The target was a UBX domain-containing protein from Gemmatimonadota.

Target sequence (residues named without a prefix): MATQEPSILKKLLFRYDGAADSEKVKFTSAGGQDWQASLCLHSGTNPQSPRLLVMFRNRTRPKDPQRYTLVPPGYSKVPSEAAKQLSEDDLQKLLASSVEV

Starting antibody Fv (heavy chain H:, light chain L:, each numbered sequentially): VH: QVQLVESGGGVVRPGRSLRLSCAASGFTFSNYDFNWVRQAPGKGLEWVAYIDYFDGNEYYRDSVKGRFTISRDDSKNTLYLQMNSLRTEDTAVYYCAREPTRDPVTGELQEAMDVWGLGTTVTVSS VL: DIVMTQSPLSLSVTPGEPASISCRSSQSVVFDETNSLLDWYLQKPGHSPQLLIYLYSKRASGVPDRFSGSGSGTEYTLKISRVEAEDVGVYYCMQNLDYPWTFGQGTKLEIK

Predicted structure:
């Protein structure tokens, strides 16, 4: 019997009390649709070398599957600072290489 | 049993505020998206607002943006609609509705409002 | 906004006879290769709406198999193979694909 389960990414993006533990940035995709990027610091299997994770939500089509990828090294590990460093073109490129959740 | 019960409706003058509540029981509230849908007297259904379970993103019909706020308190299994600057055209029965991403029985994609509350009436008149 | 247009707006049916309600969208509501985000709801007199059909053709839990949905692109149809007295009410189609989400104007079904 199937159940409604929380996404693993929800657990990664939010604190235990449900408040966002991430920085959100809105941008327009290359195809002209409105998107949201949510940035958070992800420890994965190596807590001594955490990586910045980005999750994408299509706001023009909110029912589309969410997507994610890791941000390449070279950006701040503080989500709010990384958001300032990532251009719209950067976000468009990361979206293009993202995978479905 | 899965149940949604709205409350907080009433009669108010234009420009006033009301807060609607939708109490949920019989399911894991925090795993579901929710909508508010309204129906003016003698009229059809009109979507008002939506809040997703995952990241709490809020969506509003244009005519209520900036005046209405949808919110959820997962610890109280309660959905809210804060309605400010009410207008006579906001007069309606307001329903809350649960929206599963997947059918709770079959597990297949659903994306539809499978459980609705009984409705609460809002009347905005001079 | 996607405008949803239902026809007929009113329908009077003899018990046991079929009924058909159409819903046309101003833009495609196709979600993927197999699904459209097009739902059908029934509001019985004095009641809240209830889900009948989702993903244009799938029956919700507890909905009798005399109800069926079909269509593609911008044209969708709800069929009732044999209308019963309990089927009286107003039927709404809804698109749940593109923000903002929109309903058709409703089709009132009555028994002759």
């Amino acid at each position: 019997m199937a159940t409604q389960e929380p996404s693993i990414l929800k657990k990664l993006l939010f604190r235990y009390d449900g408040a966002a533990d991430s920085e959100k940035v809105k941008f327009t995709s290359a195809g002209g649709q409105d998107w949201q990027a949510s940035l958070c610091l992800h420890s994965g299997t190596n807590p001594q070398s955490p990586r910045l994770l980005v999750m994408f939500r299509n706001r023009t089509r909110p029912k589309d599957p969410q997507r994610y990828t890791l941000v390449p090294p070279g950006y701040s590990k503080v989500p709010s600072e990384a958001a300032k460093q990532l251009s719209e073109d950067d976000l468009q490129k990361l979206l293009a290489s993202s995978v479905e959740v | 049993q899965v149940q949604l019960v709205e409350s907080g409706g009433g009669v108010v003058r234009p420009g006033r505020s009301l807060r609607l509540s939708c109490a949920a029981s019989g399911f894991t509230f925090s795993n579901y998206d929710f909508n508010w849908v309204r129906q003016a007297p003698g009229k059809g259904l009109e979507w008002v607002a939506y809040i997703d379970y995952f990241d709490g993103n809020e969506y509003y019909r244009d005519s209520v943006k900036g005046r209405f706020t949808i919110s959820r308190d997962d610890s109280k299994n309660t959905l809210y609609l804060q309605m400010n600057s009410l207008r006579t055209e906001d007069t309606a029965v307001y329903y809350c509705a649960r929206e599963p991403t997947r059918d709770p029985v079959t597990g297949e994609l659903q994306e539809a409002m499978d459980v609705w509350g009984l409705g609460t009436t809002v009347t905005v008149s001079s | 906004d996607i405008v949803m247009t239902q026809s007929p707006l009113s329908l009077s049916v003899t018990p046991g006879e079929p009924a058909s309600i159409s819903c046309r969208s101003s833009q495609s509501v196709v979600f993927d290769e197999t699904n459209s985000l097009l739902d059908w709801y029934l509001q019985k007199p004095g009641h809240s709406p209830q889900l009948l059909i989702y993903l244009y053709s799938k029956r919700a839990s507890g909905v009798p198999d005399r109800f069926s949905g079909s269509g593609s692109g911008t044209e969708y149809t709800l069929k009732i193979s044999r209308v019963e007295a309990e089927d009286v009410g107003v039927y709404y189609c809804m698109q749940n694909l593109d923000y903002p989400w929109t309903f058709g104007q409703g089709t009132k079904l009555e028994i002759k």

Nothing was measured at the bench; all structures and effects on binding were computed.

Round 1 swapped F to Q at position L:31 and D to Q at position L:98, which shifted predicted binding very favorably. The starting design had no reliable pose for comparison. L:Q31 hydrogen-bonded to D64, to the backbone of K63 and, through its own backbone, to R61, while L:Q98 rested against T60. Neutral amides plausibly suited this charged loop, though neither swap was tested alone. The variant became the template, the best design so far and the basis for further swaps.

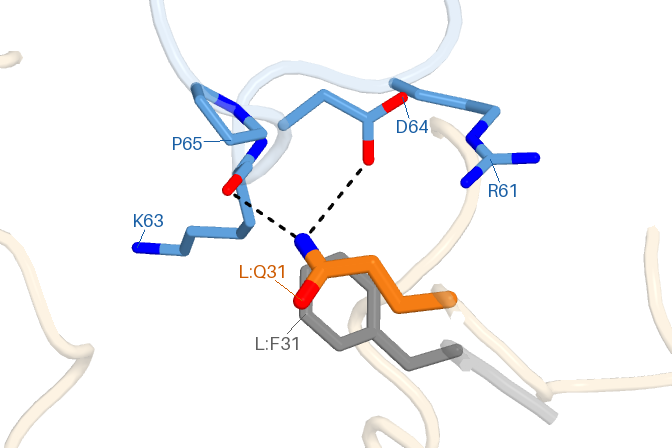
F to Q at position L:31 near R61, K63 and D64, with the old side chain gray, the new one orange and target residues blue. The close-ups each come from a single predicted structure, whose polar contacts are dashed; some don't hold up in repeat predictions, and the text doesn't count them.

In round 2, upon swapping D to E at position H:55 and L to A at position L:97, the modelled complex formed less readily. H:D55 had formed salt bridges with K24 and R57; the longer glutamate reached S38 but kept only the R57 bridge. Alanine gave up most of leucine's packing against R61, and L:Q31 lost its bonds to R61 and D64. New contacts from L:V30 and L:N96 apparently did not compensate.

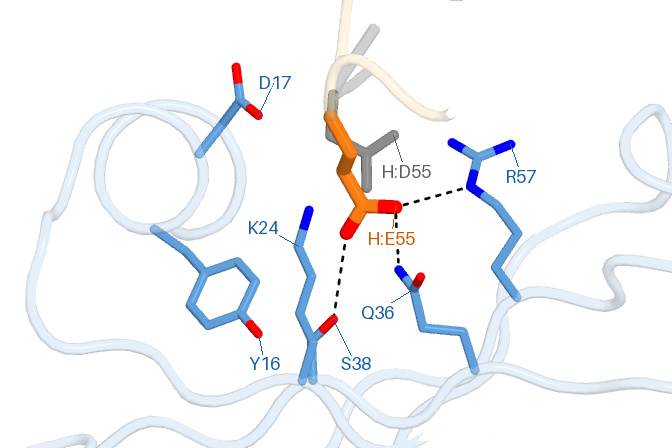
D to E at position H:55, with K24, Q36, S38 and R57.

Round 3 combined L to V at position H:109 with L to R at position L:97; the pair was predicted to underperform the template by a wide margin. H:L109 had only grazed K63, whereas L:L97 had lain against R61. The variant could not be placed reliably on the target, so repulsion between L:R97 and R61 remained a conjecture.

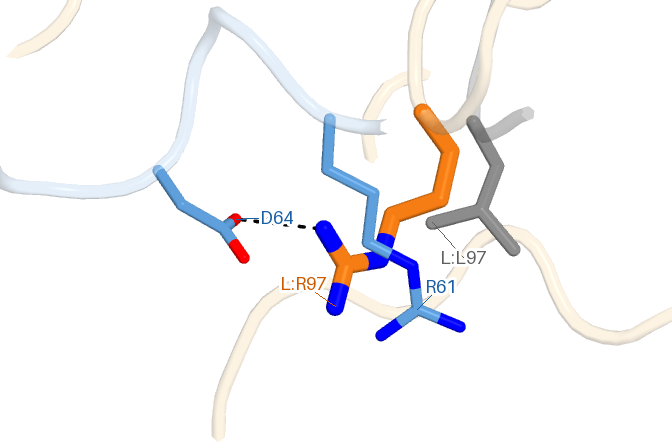
L to R at position L:97, with R61 and D64.

Round 4 placed Y to N at position H:53 and F to I at position H:54 in the template, and computed binding improved. Neither residue at H:53 held a steady contact. H:F54 had touched the target's L9 and L13, whereas H:I54 packed against R57, the partner of H:D55. The smaller branched side chain may have fitted better there, although a contribution from H:N53 could not be excluded. Both swaps were carried forward.

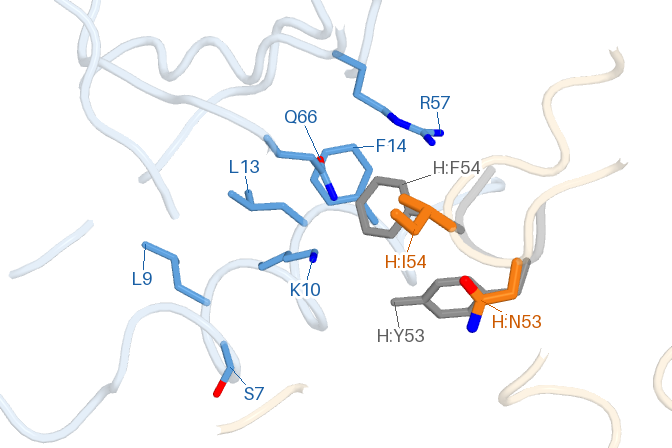
Y to N at position H:53 and F to I at position H:54, with target residues L9, L13 and R57.

With I to T at position H:54 and N to F at position H:57 in round 5, the complex was predicted to form less readily. Threonine scarcely reached R57. Phenylalanine lay against Q36 and R59 but could not make asparagine's hydrogen bond to Q36. These losses seemed to outweigh new contacts from H:Y59 and H:L109.

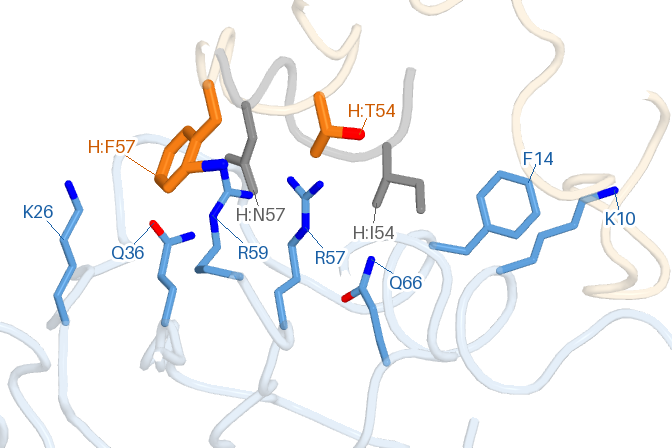
I to T at position H:54 and N to F at position H:57, with Q36, R57 and R59.

Round 6 paired I to G at position H:54 with E to R at position H:99; its predicted standing was far below the template. No dependable pose emerged. Glycine removed the side chain that had packed against R57, and arginine reversed the charge that had paired with K63. Either could have undermined the interface.

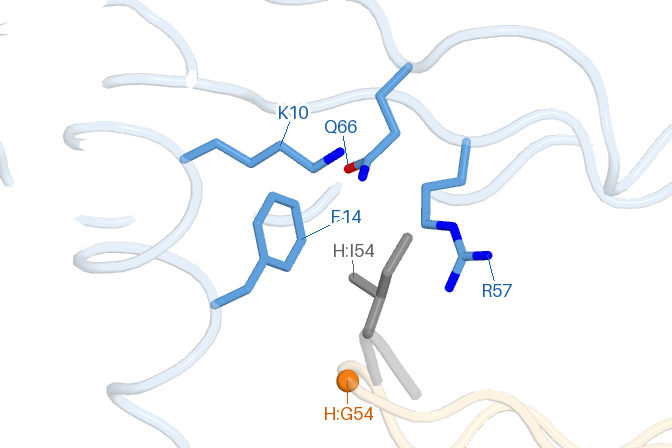
I to G at position H:54, with the variant laid onto the earlier design's pose near F14 and R57.

In round 7, D to E at position H:55 and Q to F at position L:31 shifted predicted binding very unfavorably. H:E55 lost the R57 salt bridge and sat near the like-charged D17, while H:I54 came away from R57. L:F31 lay against K63 and D64 without any of glutamine's hydrogen bonds. Losing polar anchors on both chains may have explained the size of the drop.

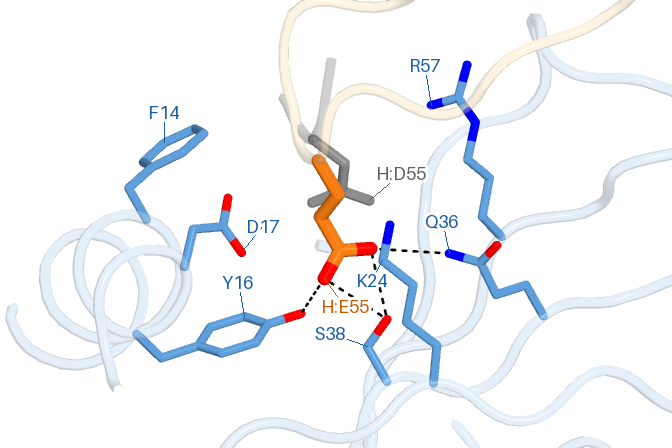
D to E at position H:55, with D17, K24, Q36 and R57.

Upon the single swap of round 8, Y to I at position L:99, the modelled complex formed more readily. The backbone-to-backbone hydrogen bond with T60 persisted, and both L:I99 and H:Y50 gained packing against P62. A compact aliphatic side chain probably let the binder close around the proline ring better than tyrosine had. This swap joined the template.

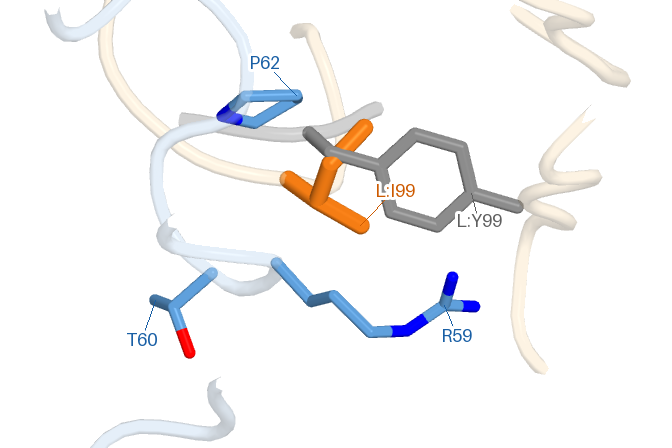
Y to I at position L:99, with R59, T60 and P62.

Round 9 tested E to D at position H:99 with P to M at position H:104; in prediction, it roughly matched the template. Aspartate kept the K63 salt bridge but lost glutamate's packing there. Methionine reached F14, where proline had made no lasting contact. The retained charge may have been what mattered, or a loss and a gain may have cancelled. Neither swap was kept.

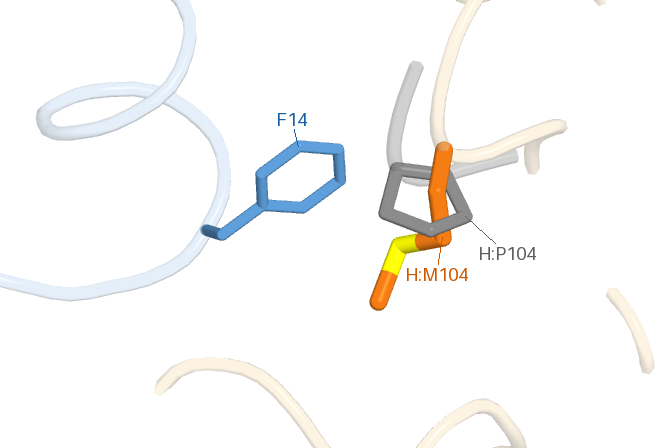
P to M at position H:104, with F14.

Round 10 put D to Q at position H:55 and Q to F at position L:31 into the template, and expected binding weakened. H:Q55 traded the K24 and R57 salt bridges for hydrogen bonds to S22 and the D17 backbone, and H:I54 moved from R57 to F14 and D17. L:F31 again replaced hydrogen bonds with packing, and H:R102 left P65. The new contacts appeared to be poor substitutes for the charge pairs and glutamine's bonds.

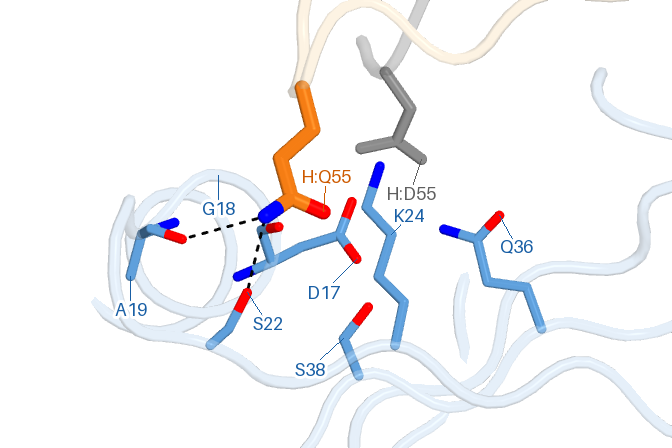
D to Q at position H:55, with D17, G18, S22 and K24.

After D to Y at position H:52 and R to Q at position H:102 in round 11, the computed complex formed less readily. Tyrosine met R57 through a hydrogen bond and packing instead of a salt bridge. H:Q102 kept the bond to the K63 backbone but leaned on K63 rather than P65. H:I54 also lost R57, and H:D55 lost its K24 bridge and Q36 bond, suggesting that the bulky ring had disturbed its neighbors.

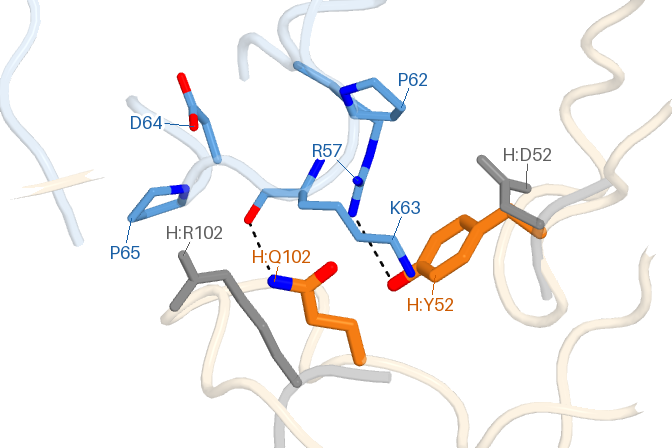
D to Y at position H:52 and R to Q at position H:102, with R57, K63 and P65.

Round 12 swapped I to V at position L:99; its predicted standing was about level with the template. Valine preserved both the T60 backbone bond and the P62 packing, so isoleucine's extra carbon seemed dispensable. The template retained isoleucine.

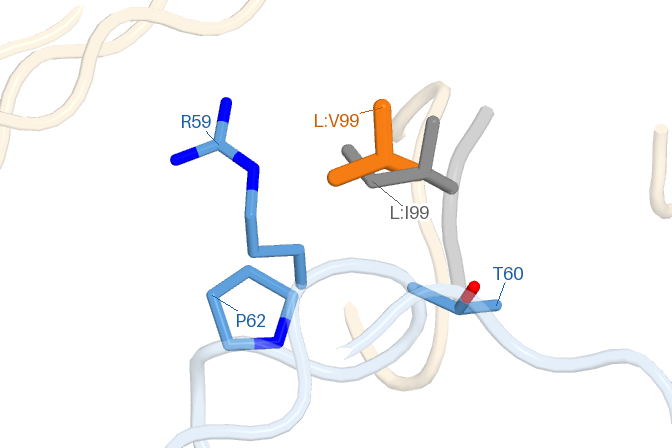
I to V at position L:99, with R59, T60 and P62.

In round 13, D to Q at position H:55 and N to T at position H:57 moved predicted binding unfavorably. Glutamine hydrogen-bonded to Q36 and S38 but could not form aspartate's salt bridges. Threonine only brushed Q36 and R59, both of which asparagine had engaged, and H:I54 lost R57. This again pointed to a need for charge at H:55, though the swaps were not separated.

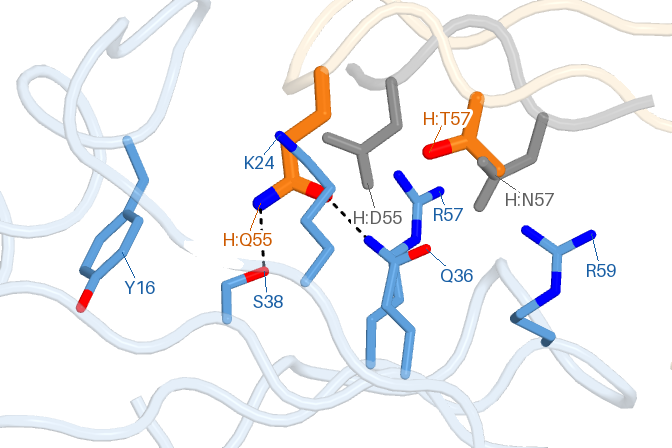
D to Q at position H:55 and N to T at position H:57, with K24, Q36, R57 and R59.

Upon L to Y at position L:97 in round 14, the modelled complex formed about as readily. Tyrosine kept the packing against R61 and added a hydrogen bond to it, which perhaps only repaid the cost of displacing water. Leucine stayed in the template.

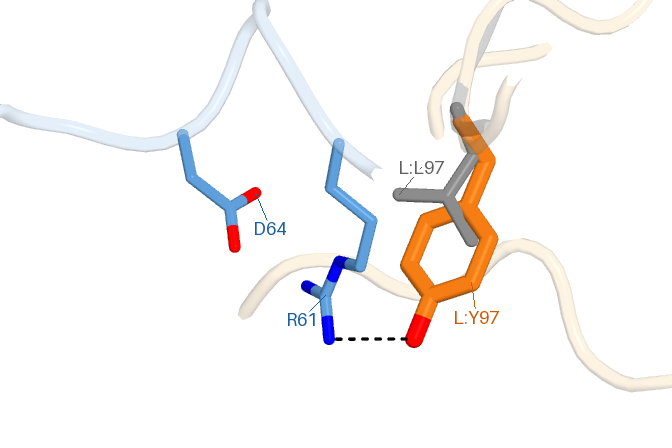
L to Y at position L:97, with R61 and D64.

Round 15 joined E to Q at position H:99 with L to D at position L:97; the pair was predicted to underperform the template. H:Q99 lost the salt bridge and nearly all contact with K63, although L:N96 picked up that lysine. L:D97 exchanged packing for a salt bridge with R61 but sat close to D64, whose like charge may have offset the gain.

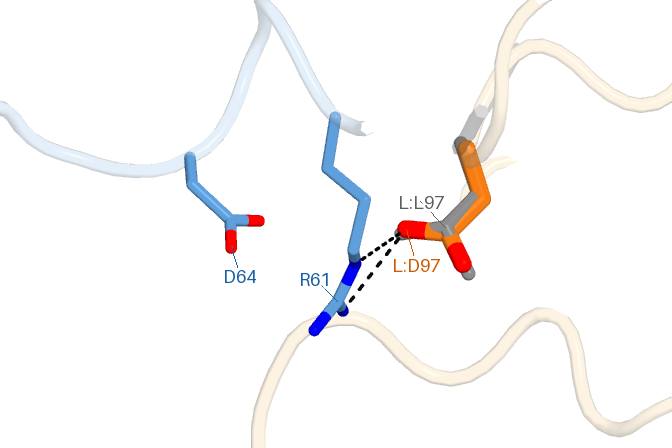
L to D at position L:97, with the old binder laid onto the new pose near R61 and D64.

In round 16, Y to F at position H:50 left predicted binding about where it was. Either ring packed against P62, so the hydroxyl seemed unnecessary. A new salt bridge between H:D33 and K63 brought no evident benefit, and the swap was not kept.

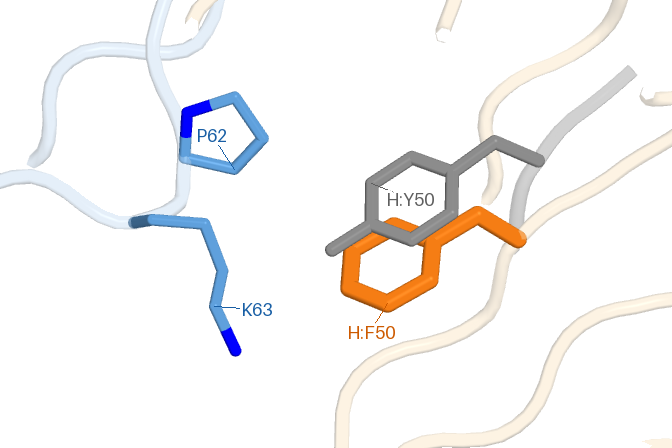
Y to F at position H:50, with P62 and K63.

The best design overall was the template from round 8, carrying H:N53, H:I54, L:Q31, L:Q98 and L:I99. It ranked far above the start in predicted binding, and its interface was modelled with moderate confidence.

Final sequence: VH: QVQLVESGGGVVRPGRSLRLSCAASGFTFSNYDFNWVRQAPGKGLEWVAYIDNIDGNEYYRDSVKGRFTISRDDSKNTLYLQMNSLRTEDTAVYYCAREPTRDPVTGELQEAMDVWGLGTTVTVSS VL: DIVMTQSPLSLSVTPGEPASISCRSSQSVVQDETNSLLDWYLQKPGHSPQLLIYLYSKRASGVPDRFSGSGSGTEYTLKISRVEAEDVGVYYCMQNLQIPWTFGQGTKLEIK

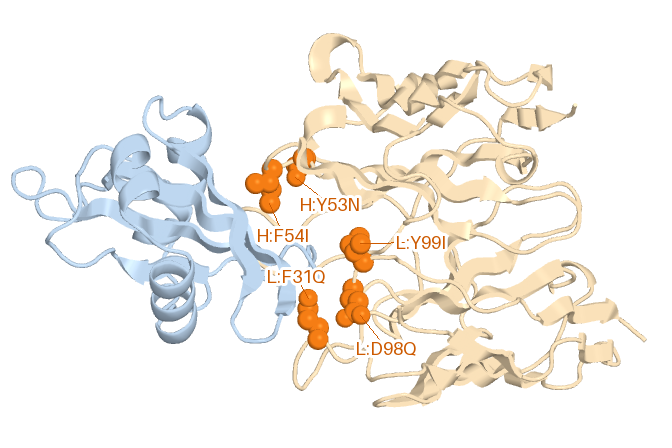
The whole final complex, with the target pale blue, the binder pale orange and side chains that differ from the start as orange spheres.

The predictions favored a binder that held two patches of this target. On the strands bearing K24, Q36 and R57, they preferred short acids at H:52 and H:55, isoleucine at H:54 and a hydrogen-bonding amide at H:57. Along the loop from R59 to P65, they favored an acid at H:99 for K63, glutamines at L:31 and L:98, arginine at H:102, and leucine or tyrosine at L:97 against R61. P62 was best served by an aromatic ring at H:50 and isoleucine or valine at L:99, the only position where a gain was traced to a single swap.

The disfavored changes all came in pairs, so individual blame was less certain. With that caveat, the predictions argued against lengthening or neutralizing H:D55, removing the negative charge at H:52 or H:99, shrinking H:I54, replacing the amides at L:31 or H:57 with phenylalanine, and placing alanine or a charged side chain at L:97.